Engineer: The target is an Asp23/Gls24 family envelope stress response protein: MTETNSGPAPVAAPGDPALRRVHVVVDLQAPPDGAAGGLEAVAEAVAAQLPWPRLPAMTDSASRDAAVVAADDSRSLEVVLLLEARTEEEAEEEAVSVVREALEGAGLSPESASPSQVVVRDAYLP

The starting antibody Fv, with heavy (HC) and light (LC) chains each numbered sequentially, is: VH: QVQLVQSGAEVKKPGASVKVSCKASGYGLKGSSIHWVRQAPGQGLEWMGYIPLRNGETKYNEKFKGKATMTSDTSASTAYMELSSLRSDDTAVYYCARAFLDDDAADYWGQGTTVTVSS VL: DIVMTQSPSTLSASVGDRVTITCKASQSVSNYLAWYQQKPGKAPKLLISDAKLLRSGVPSRFSGSGSGTEFTLTISSLQPDDFATYFCQQDYSIPPTFGQGTKLEIK

Modelled complex:
Amino acid sequence: MTETNSGPAPVAAPGDPALRRVHVVVDLQAPPDGAAGGLEAVAEAVAAQLPWPRLPAMTDSASRDAAVVAADDSRSLEVVLLLEARTEEEAEEEAVSVVREALEGAGLSPESASPSQVVVRDAYLP
Amino acid sequence: QVQLVQSGAEVKKPGASVKVSCKASGYGLKGSSIHWVRQAPGQGLEWMGYIPLRNGETKYNEKFKGKATMTSDTSASTAYMELSSLRSDDTAVYYCARAFLDDDAADYWGQGTTVTVSS
Amino acid sequence: DIVMTQSPSTLSASVGDRVTITCKASQSVSNYLAWYQQKPGKAPKLLISDAKLLRSGVPSRFSGSGSGTEFTLTISSLQPDDFATYFCQQDYSIPPTFGQGTKLEIK
């Protein structure tokens, strides 16, 4: 999603399902050195493994293409997901689960790739 | 590492136009959007708009519609901003800044391009 | 436009001090709040996004808190490199807007 909403959006009541944006930072134990797009290739492989049926709010090809990118520090991936969840904690748990599935699908073990920060942004109601 | 390099300083007369370039390089450029932010001398920061590198579908701050035109060359990973009908109050440092994904926070910034408009 | 108001406008402090900078929004911006550091003649540097997400390469003495209309940037033990101007920015609605800045000066 390349646009922000114009104007205030209502926040869902505590415990009600709401669409939430979750930013996940994944640390890589042996990040590629500066050779030929190594970290970007990892980001692409992980993106190819995202379980889109678990991410029904991410229907637009631009948001899917942008969901996983190499971070600035050359040692991590940044994943941005849109999830429906009842609480911030549920959104965090689901996001970690989704990311771990994609990491495993891309051949990255929990020892080689692990989430280190998970931050939920309140999303606009649809 | 992501790096944004902007074109050099410009001195212009009122009524002229200027085109500032912003070349991006490094990892993580897929999905990046380039934001343009200005800072007048001794003043705060003002968001002008953004352009996603992959598709060029700009979004402008309403204040700058008609003043600024943002374009991109996806194959060169370069964004451009043209300012038209320059006035003395357009004198400022103009920054490009990268936001990746749908994250609106700008994590890498160009060095800034000073545009001075004087008669 | 959503107005972001920072306080104080100028803050004098010594190395080792704990400092806080406050940012107030004219209406709720949820957690759509970033903090930037800017040194003279340099571009801003992103410190914190989403009110509390510490960005890569930023020292852990920086932290952010708040949601809705009030936000705080805290530096737990001030270092010489931290003397700069700090800006908050909301990205809840277009246009994204910045606070007027807080200049942190050496006492």
């Amino acid at each position: 999603m390349t646009e922000t909403n114009s104007g205030p959006a209502p926040v869902a009541a505590p415990g009600d399902p709401a669409l939430r944006r979750v930013h996940v930072v994944v640390d890589l134990q042996a990040p590629p050195d500066g050779a030929a797009g190594g970290l970007e290739a990892v980001a692409e492989a992980v993106a190819a493994q995202l379980p889109w049926p678990r991410l029904p709010a991410m229907t637009d090809s631009a948001s899917r293409d942008a969901a996983v990118v190499a971070a600035d520090d050359s040692r991590s991936l940044e994943v941005v997901l849109l999830l429906e969840a009842r609480t911030e904690e549920e959104a965090e748990e689901e996001a970690v689960s989704v990311v771990r599935e994609a990491l495993e699908g891309a051949g990255l073990s929990p020892e080689s790739a692990s989430p280190s920060q998970v931050v939920v942004r309140d999303a606009y109601l649809p | 590492q992501v790096q944004l390099v902007q074109s050099g300083a410009e001195v212009k007369k009122p009524g002229a136009s200027v085109k500032v370039s912003c070349k991006a390089s490094g990892y993580g450029l897929k999905g990046s959007s380039i934001h343009w932010v200005r800072q007048a001398p001794g003043q705060g920061l003002e968001w002008m708009g953004y352009i996603p590198l992959r598709n060029g579908e700009t979004k402008y701050n309403e204040k700058f519609k008609g003043k600024a035109t943002m374009t991109s060359d996806t194959s060169a990973s370069t964004a451009y901003m043209e300012l038209s009908s320059l006035r003395s109050d357009d004198t400022a440092v103009y920054y490009c800044a990268r936001a990746f994904l749908d994250d609106d926070a700008a994590d890498y910034w160009g060095q800034g391009t000073t545009v001075t408009v004087s008669s | 436009d959503i107005v972001m108001t920072q306080s104080p406008s100028t803050l004098s402090a010594s190395v080792g001090d704990r400092v806080t900078i406050t940012c107030k929004a004219s209406q709720s911006v949820s957690n759509y709040l970033a903090w930037y550091q800017q040194k003279p003649g340099k571009a801003p540097k992103l410190l914190i996004s989403d009110a509390k997400l510490l960005r890569s390469g930023v020292p852990s003495r920086f932290s952010g808190s708040g949601s809705g209309t009030e936000f705080t940037l805290t530096i737990s033990s001030l270092q010489p490199d931290d003397f700069a101007t700090y800006f908050c920015q909301q990205d809840y609605s277009i246009p994204p807007t910045f606070g007027q800045g807080t200049k942190l000066e050496i006492k």

Analyst: All structures here are modeled, so every binding effect is a prediction rather than a measurement.

Engineer: Does HC Y50F/L101Y make the association less stable?

Analyst: Yes, predicted stability falls. HC Tyr50 in CDR-H2 grazes target Glu3, and HC Leu101 in CDR-H3 grazes target Ala66 and Val80. The mutant cannot be placed reliably, leaving the cause unclear. The starting design remains the current lead.

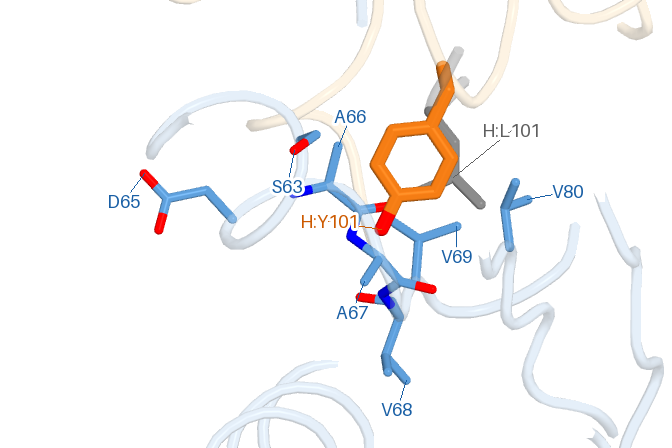
HC L101Y is overlaid on the earlier pose, with the old side chain gray, the new orange, and target residues including Ala66 and Val80 blue. Dashes in these pictures mark polar contacts in a single prediction; the text follows the consensus of the predictions, so the two can differ.

Engineer: Is LC Q27M better, worse or equivalent?

Analyst: Equivalent, as modeled. Neither side chain at this CDR-L1 position steadily reaches the target, so the swap is dropped.

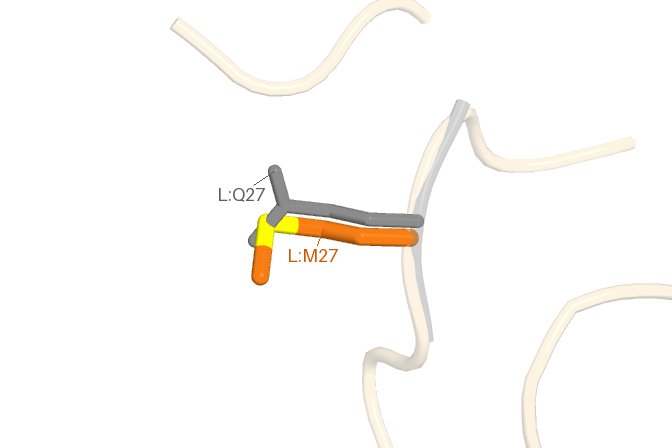
LC Q27M has no target residue near enough to draw.

Engineer: Does HC Y27F/LC I94V gain or lose affinity against the current lead?

Analyst: Neither; predicted affinity is conserved. The pose shifts, and HC Phe27 in CDR-H1 rests against target Glu44 and Val69, where tyrosine only brushed target Ala70. LC position 94 trades a glancing contact with target Thr4 for packing against target Glu3. Neither swap is kept.

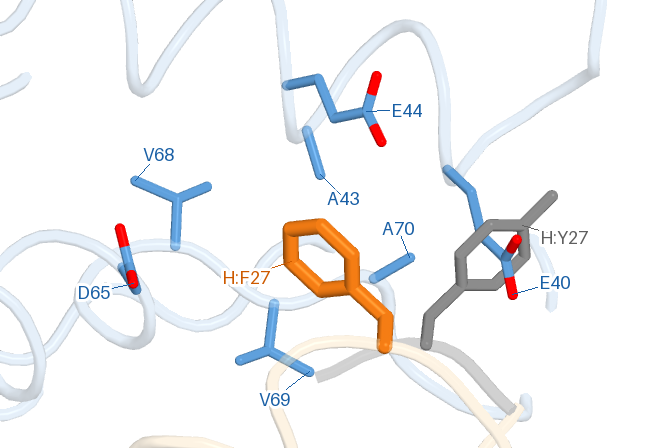
HC Y27F appears with target Glu44, Val69 and Ala70.

Engineer: Would LC D91Y hurt the binder's grip?

Analyst: No, it is predicted to improve it, and this mutant becomes the current lead. LC Asp91 in CDR-L3 forms a salt bridge with target Arg121, which tyrosine merely skims. The binder repositions, LC Lys52 meets target Val119, and HC Asp103 loses its bridge to target Arg21. These contacts do not readily explain the gain.

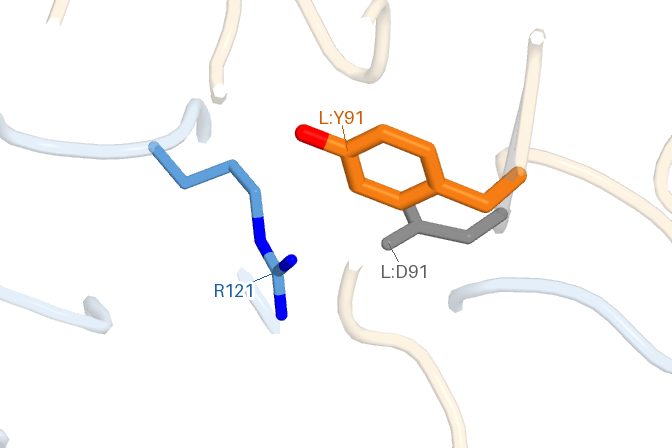
LC D91Y appears with target Arg121.

Engineer: Does HC D104W/LC S30R raise, lower or preserve binding?

Analyst: It lowers predicted binding. HC Asp104 bridges target Arg21 and Arg121, whereas tryptophan leans on target Tyr124 in a shifted pose. LC Arg30 newly reaches target Val11 and pairs with target Glu88 and Asp122. Losing the CDR-H3 acid may outweigh those additions, though the swaps are not separated.

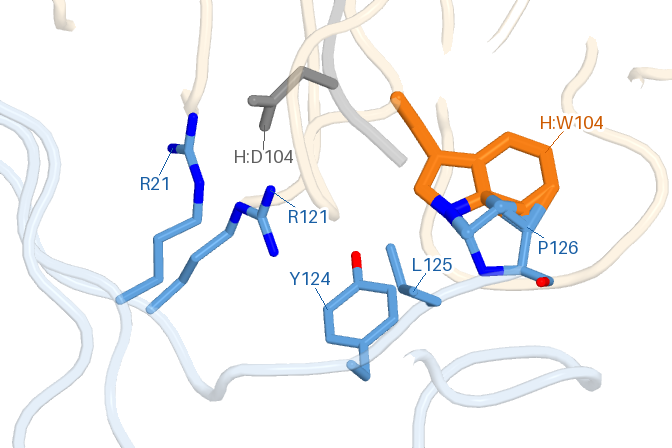
HC D104W appears with target Arg21, Arg121 and Tyr124.

Engineer: Does HC D103W/LC R55K lose affinity?

Analyst: Yes, computed affinity drops. HC Trp103 keeps the backbone hydrogen bond to target Arg121 and meets target Tyr124, but gives up aspartate's salt bridge to that arginine. LC Lys55 still pairs with target Glu78. The missing charge is a plausible cause, but either swap could contribute.

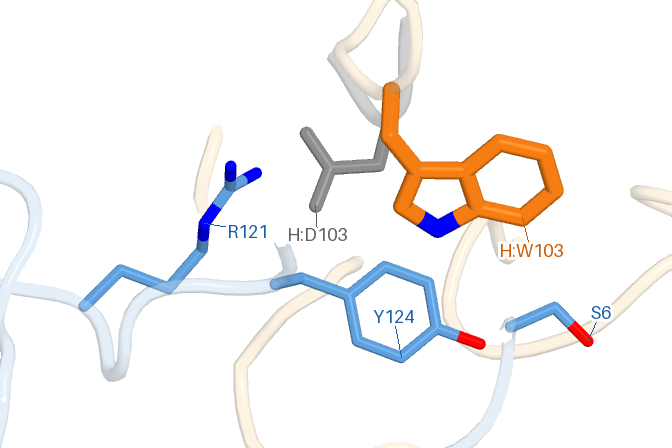
HC D103W appears with target Arg121 and Tyr124.

Engineer: Does LC R55S destabilize the association?

Analyst: Yes, the modeled association is less stable. Serine at this CDR-L2 position loses arginine's salt bridge to target Glu78. The pose also moves, and HC Tyr27 leaves target Glu44. A short, neutral side chain probably cannot anchor the loop to that acid.

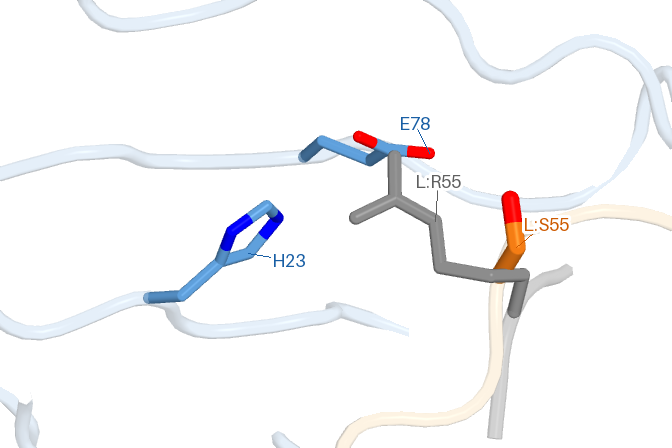
LC R55S appears with target His23 and Glu78.

Engineer: How does HC F100V/Y108H rate: better, worse or equivalent?

Analyst: It is a better predicted binder and becomes the current lead. In CDR-H3, HC Phe100 lies against target Ala66, Ala67, Val69 and Val80, while valine only brushes Ala66. HC His108 retains tyrosine's packing against target Asp72 and adds a hydrogen bond. As the pose shifts, target Arg21 switches its salt bridge from LC Asp50 to HC Asp103. The new bond or the reduced bulk may help, but neither swap earns sole credit.

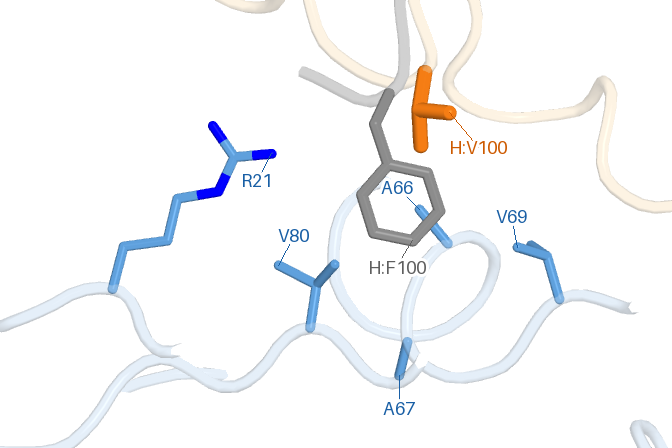
HC F100V appears with target Ala66, Ala67, Val69 and Val80.

Engineer: Does HC D104E gain or lose affinity?

Analyst: It gains predicted affinity and is carried into the current lead. Glutamate keeps the bridges to target Arg21 and Arg121 and adds a hydrogen bond to target His23, probably because its extra methylene extends the same charge farther. Elsewhere, HC Gln1 meets target Asp72 and HC Leu101 meets target Ala62, while LC Tyr92 loses its bond to the backbone of target Ala9.

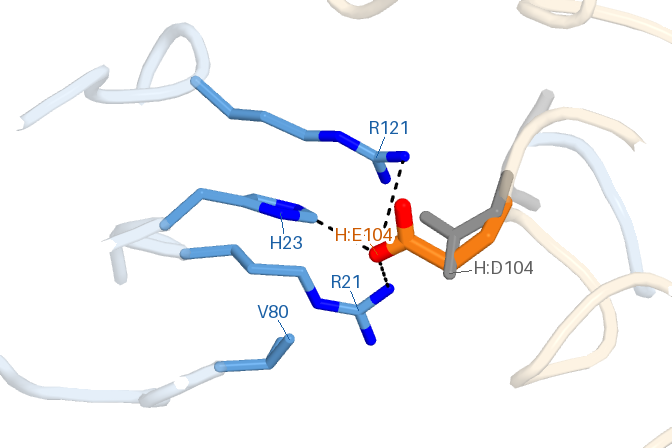
HC D104E appears with target Arg21, His23 and Arg121.

Engineer: Would LC L54I weaken the grip?

Analyst: No, binding is expected to hold steady. This position bonds to target Gln117 through its backbone, which likely explains why either side chain serves. Leucine stays.

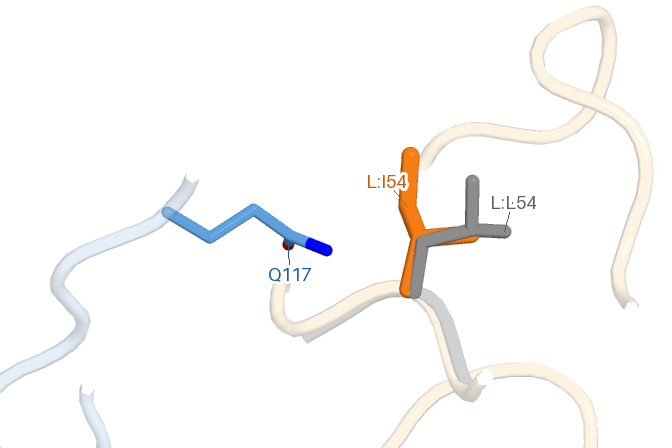
LC L54I appears with target Gln117.

Engineer: Is binding raised, lowered or preserved by HC L101V/H108N?

Analyst: Lowered sharply, in the prediction. HC Leu101 nestles against target Ala62 and Ala66, and HC His108 bonds to target Asp72. Neither replacement keeps a steady contact. Both may be too short, though their shares of the loss are unknown.

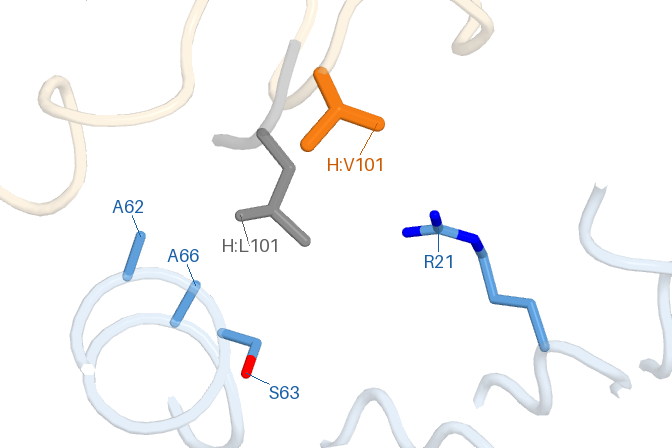
HC L101V appears with target Ala62 and Ala66.

Engineer: Does LC I94Y cost affinity?

Analyst: No, predicted affinity is preserved. LC Ile94 in CDR-L3 touches target Thr4, whereas tyrosine finds no lasting partner, suggesting that contact is dispensable. HC Asp107 also approaches the like-charged target Glu78. The current lead is unchanged.

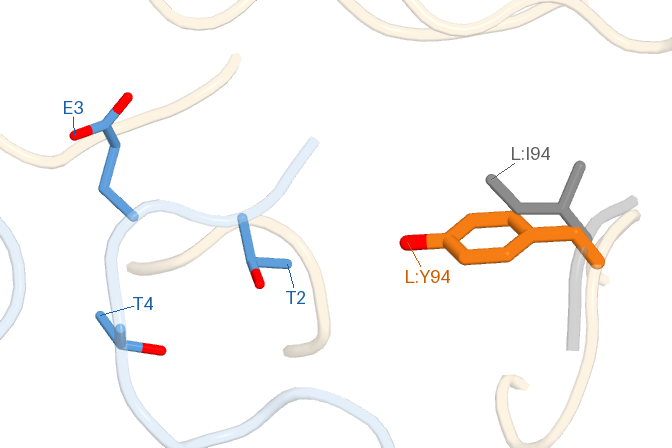
LC I94Y appears with target Thr2, Glu3 and Thr4.

Engineer: Does HC G31Y make the complex less stable?

Analyst: Yes, computed stability declines. Glycine in CDR-H1 hardly reaches target Ala62, while tyrosine covers target Ser61, Ala62 and Asp65. LC Tyr92 regains its bond to target Ala9, but HC Lys30 loses contact with target Asp65. The ring may crowd its neighbor off this target helix.

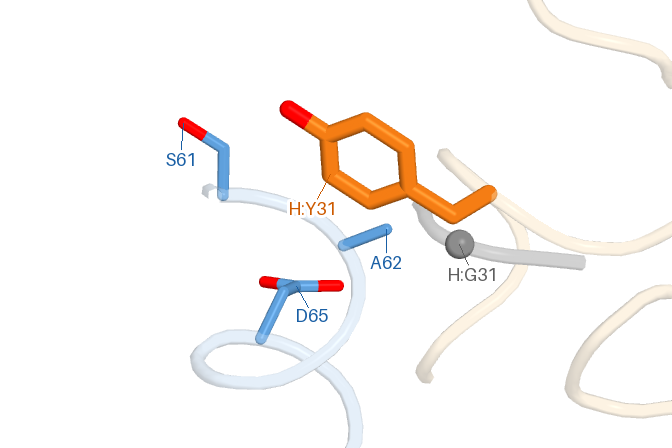
HC G31Y appears with target Ser61, Ala62 and Asp65.

Engineer: Is LC I94T a better, worse or equivalent binder?

Analyst: Equivalent, by prediction, so isoleucine stays. Threonine gives up target Thr4 and just grazes target Asn5. Together with the valine and tyrosine mutants, this suggests a tolerant position.

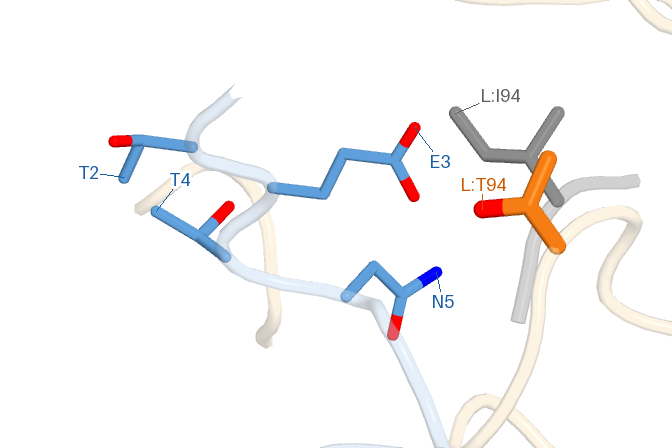
LC I94T appears with target Thr4 and Asn5.

Engineer: Is affinity gained or lost with LC L53N?

Analyst: A great deal of predicted affinity is lost. LC Leu53 in CDR-L2 lies across target strand residues His23, Gln117 and Val119. The mutant has no trustworthy pose, but polar asparagine is plausibly a poor substitute for leucine's nonpolar packing.

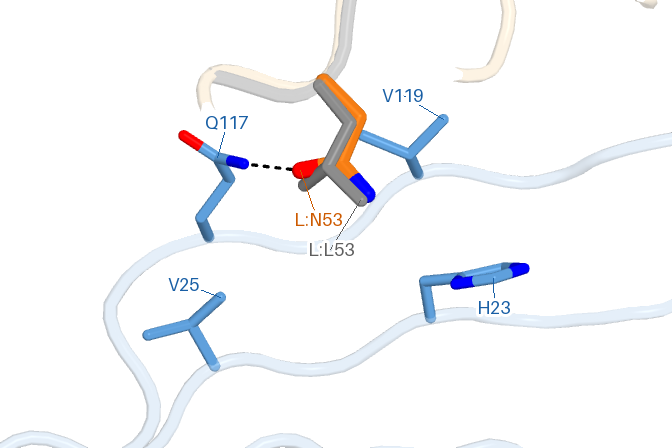
LC L53N appears with target His23, Gln117 and Val119.

Engineer: Would HC E57I/LC L53I hurt the grip?

Analyst: Yes, it is expected to weaken binding greatly. HC Glu57 has no regular target partner, whereas LC Leu53 has that strand patch. The mutant's placement is uncertain. Alongside LC L53N, this suggests leucine's shape matters as well as its hydrophobicity, although the HC swap may contribute.

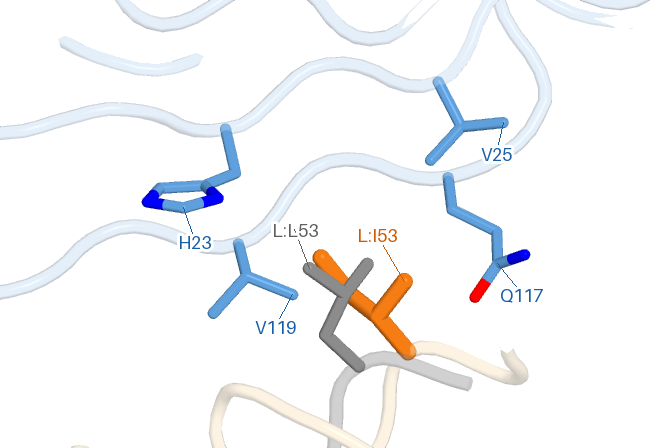
LC L53I appears with target His23, Gln117 and Val119.

Engineer: Does HC K30S/D103E raise, lower or preserve binding?

Analyst: It preserves modeled binding. HC Ser30 keeps contact with target Asp65 and adds a hydrogen bond. HC Glu103 loses aspartate's bridges to target Arg21 and Arg121, retains the backbone bond to the latter, and bonds to target Tyr124. The backbone of HC Asp102 picks up target Arg21. Gains and losses may cancel, and neither swap is kept.

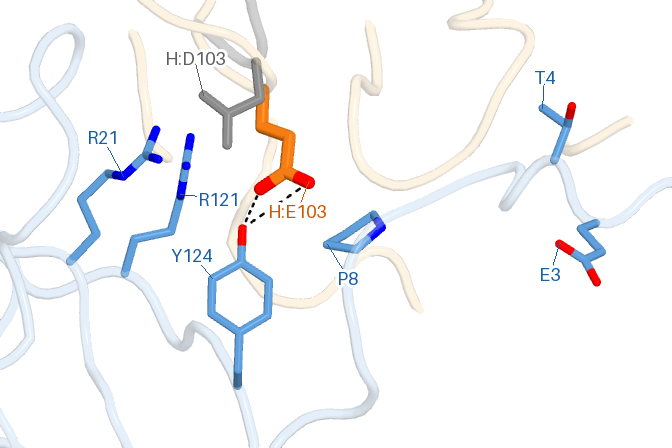
HC D103E appears with target Arg21, Arg121 and Tyr124.

Engineer: Which design is best overall?

Analyst: The one combining LC D91Y with HC F100V/D104E/Y108H. It has a confidently modeled interface and is predicted to bind far better than the start: VH: QVQLVQSGAEVKKPGASVKVSCKASGYGLKGSSIHWVRQAPGQGLEWMGYIPLRNGETKYNEKFKGKATMTSDTSASTAYMELSSLRSDDTAVYYCARAVLDDEAADHWGQGTTVTVSS VL: DIVMTQSPSTLSASVGDRVTITCKASQSVSNYLAWYQQKPGKAPKLLISDAKLLRSGVPSRFSGSGSGTEFTLTISSLQPDDFATYFCQQYYSIPPTFGQGTKLEIK

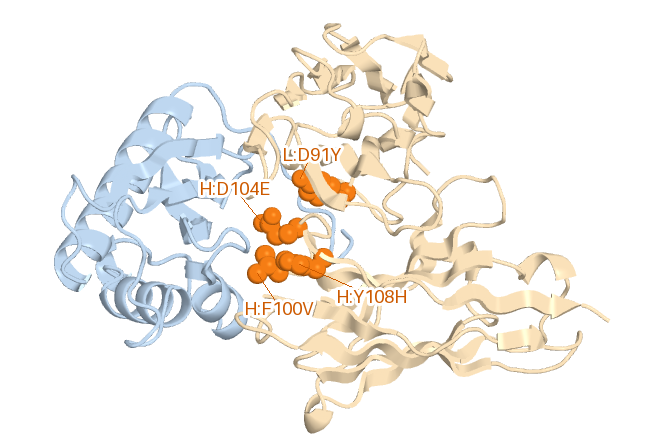
The final complex shows the target pale blue, the binder pale orange, and side chains differing from the start as orange spheres.

Engineer: What does this target want from a binder?

Analyst: The predictions favor acids in CDR-H3 facing target Arg21 and Arg121: HC Asp103 and especially HC Glu104, which also reaches target His23. In CDR-L2, they favor nonpolar LC Leu53 on the target strands and positive LC Arg55 opposite target Glu78. Paired swaps suggest HC Val100 and Leu101 against the target's helical alanines, with HC His108 bonding to target Asp72. Tyrosine is preferred to aspartate at LC 91, for unclear reasons.

They disfavor asparagine at LC 53, serine at LC 55 and tyrosine at HC 31. Paired swaps also caution against isoleucine at LC 53, tryptophan replacing the CDR-H3 acids, and shortening HC 101 and 108 together. The swaps at LC 27, 54 and 94 make little predicted difference.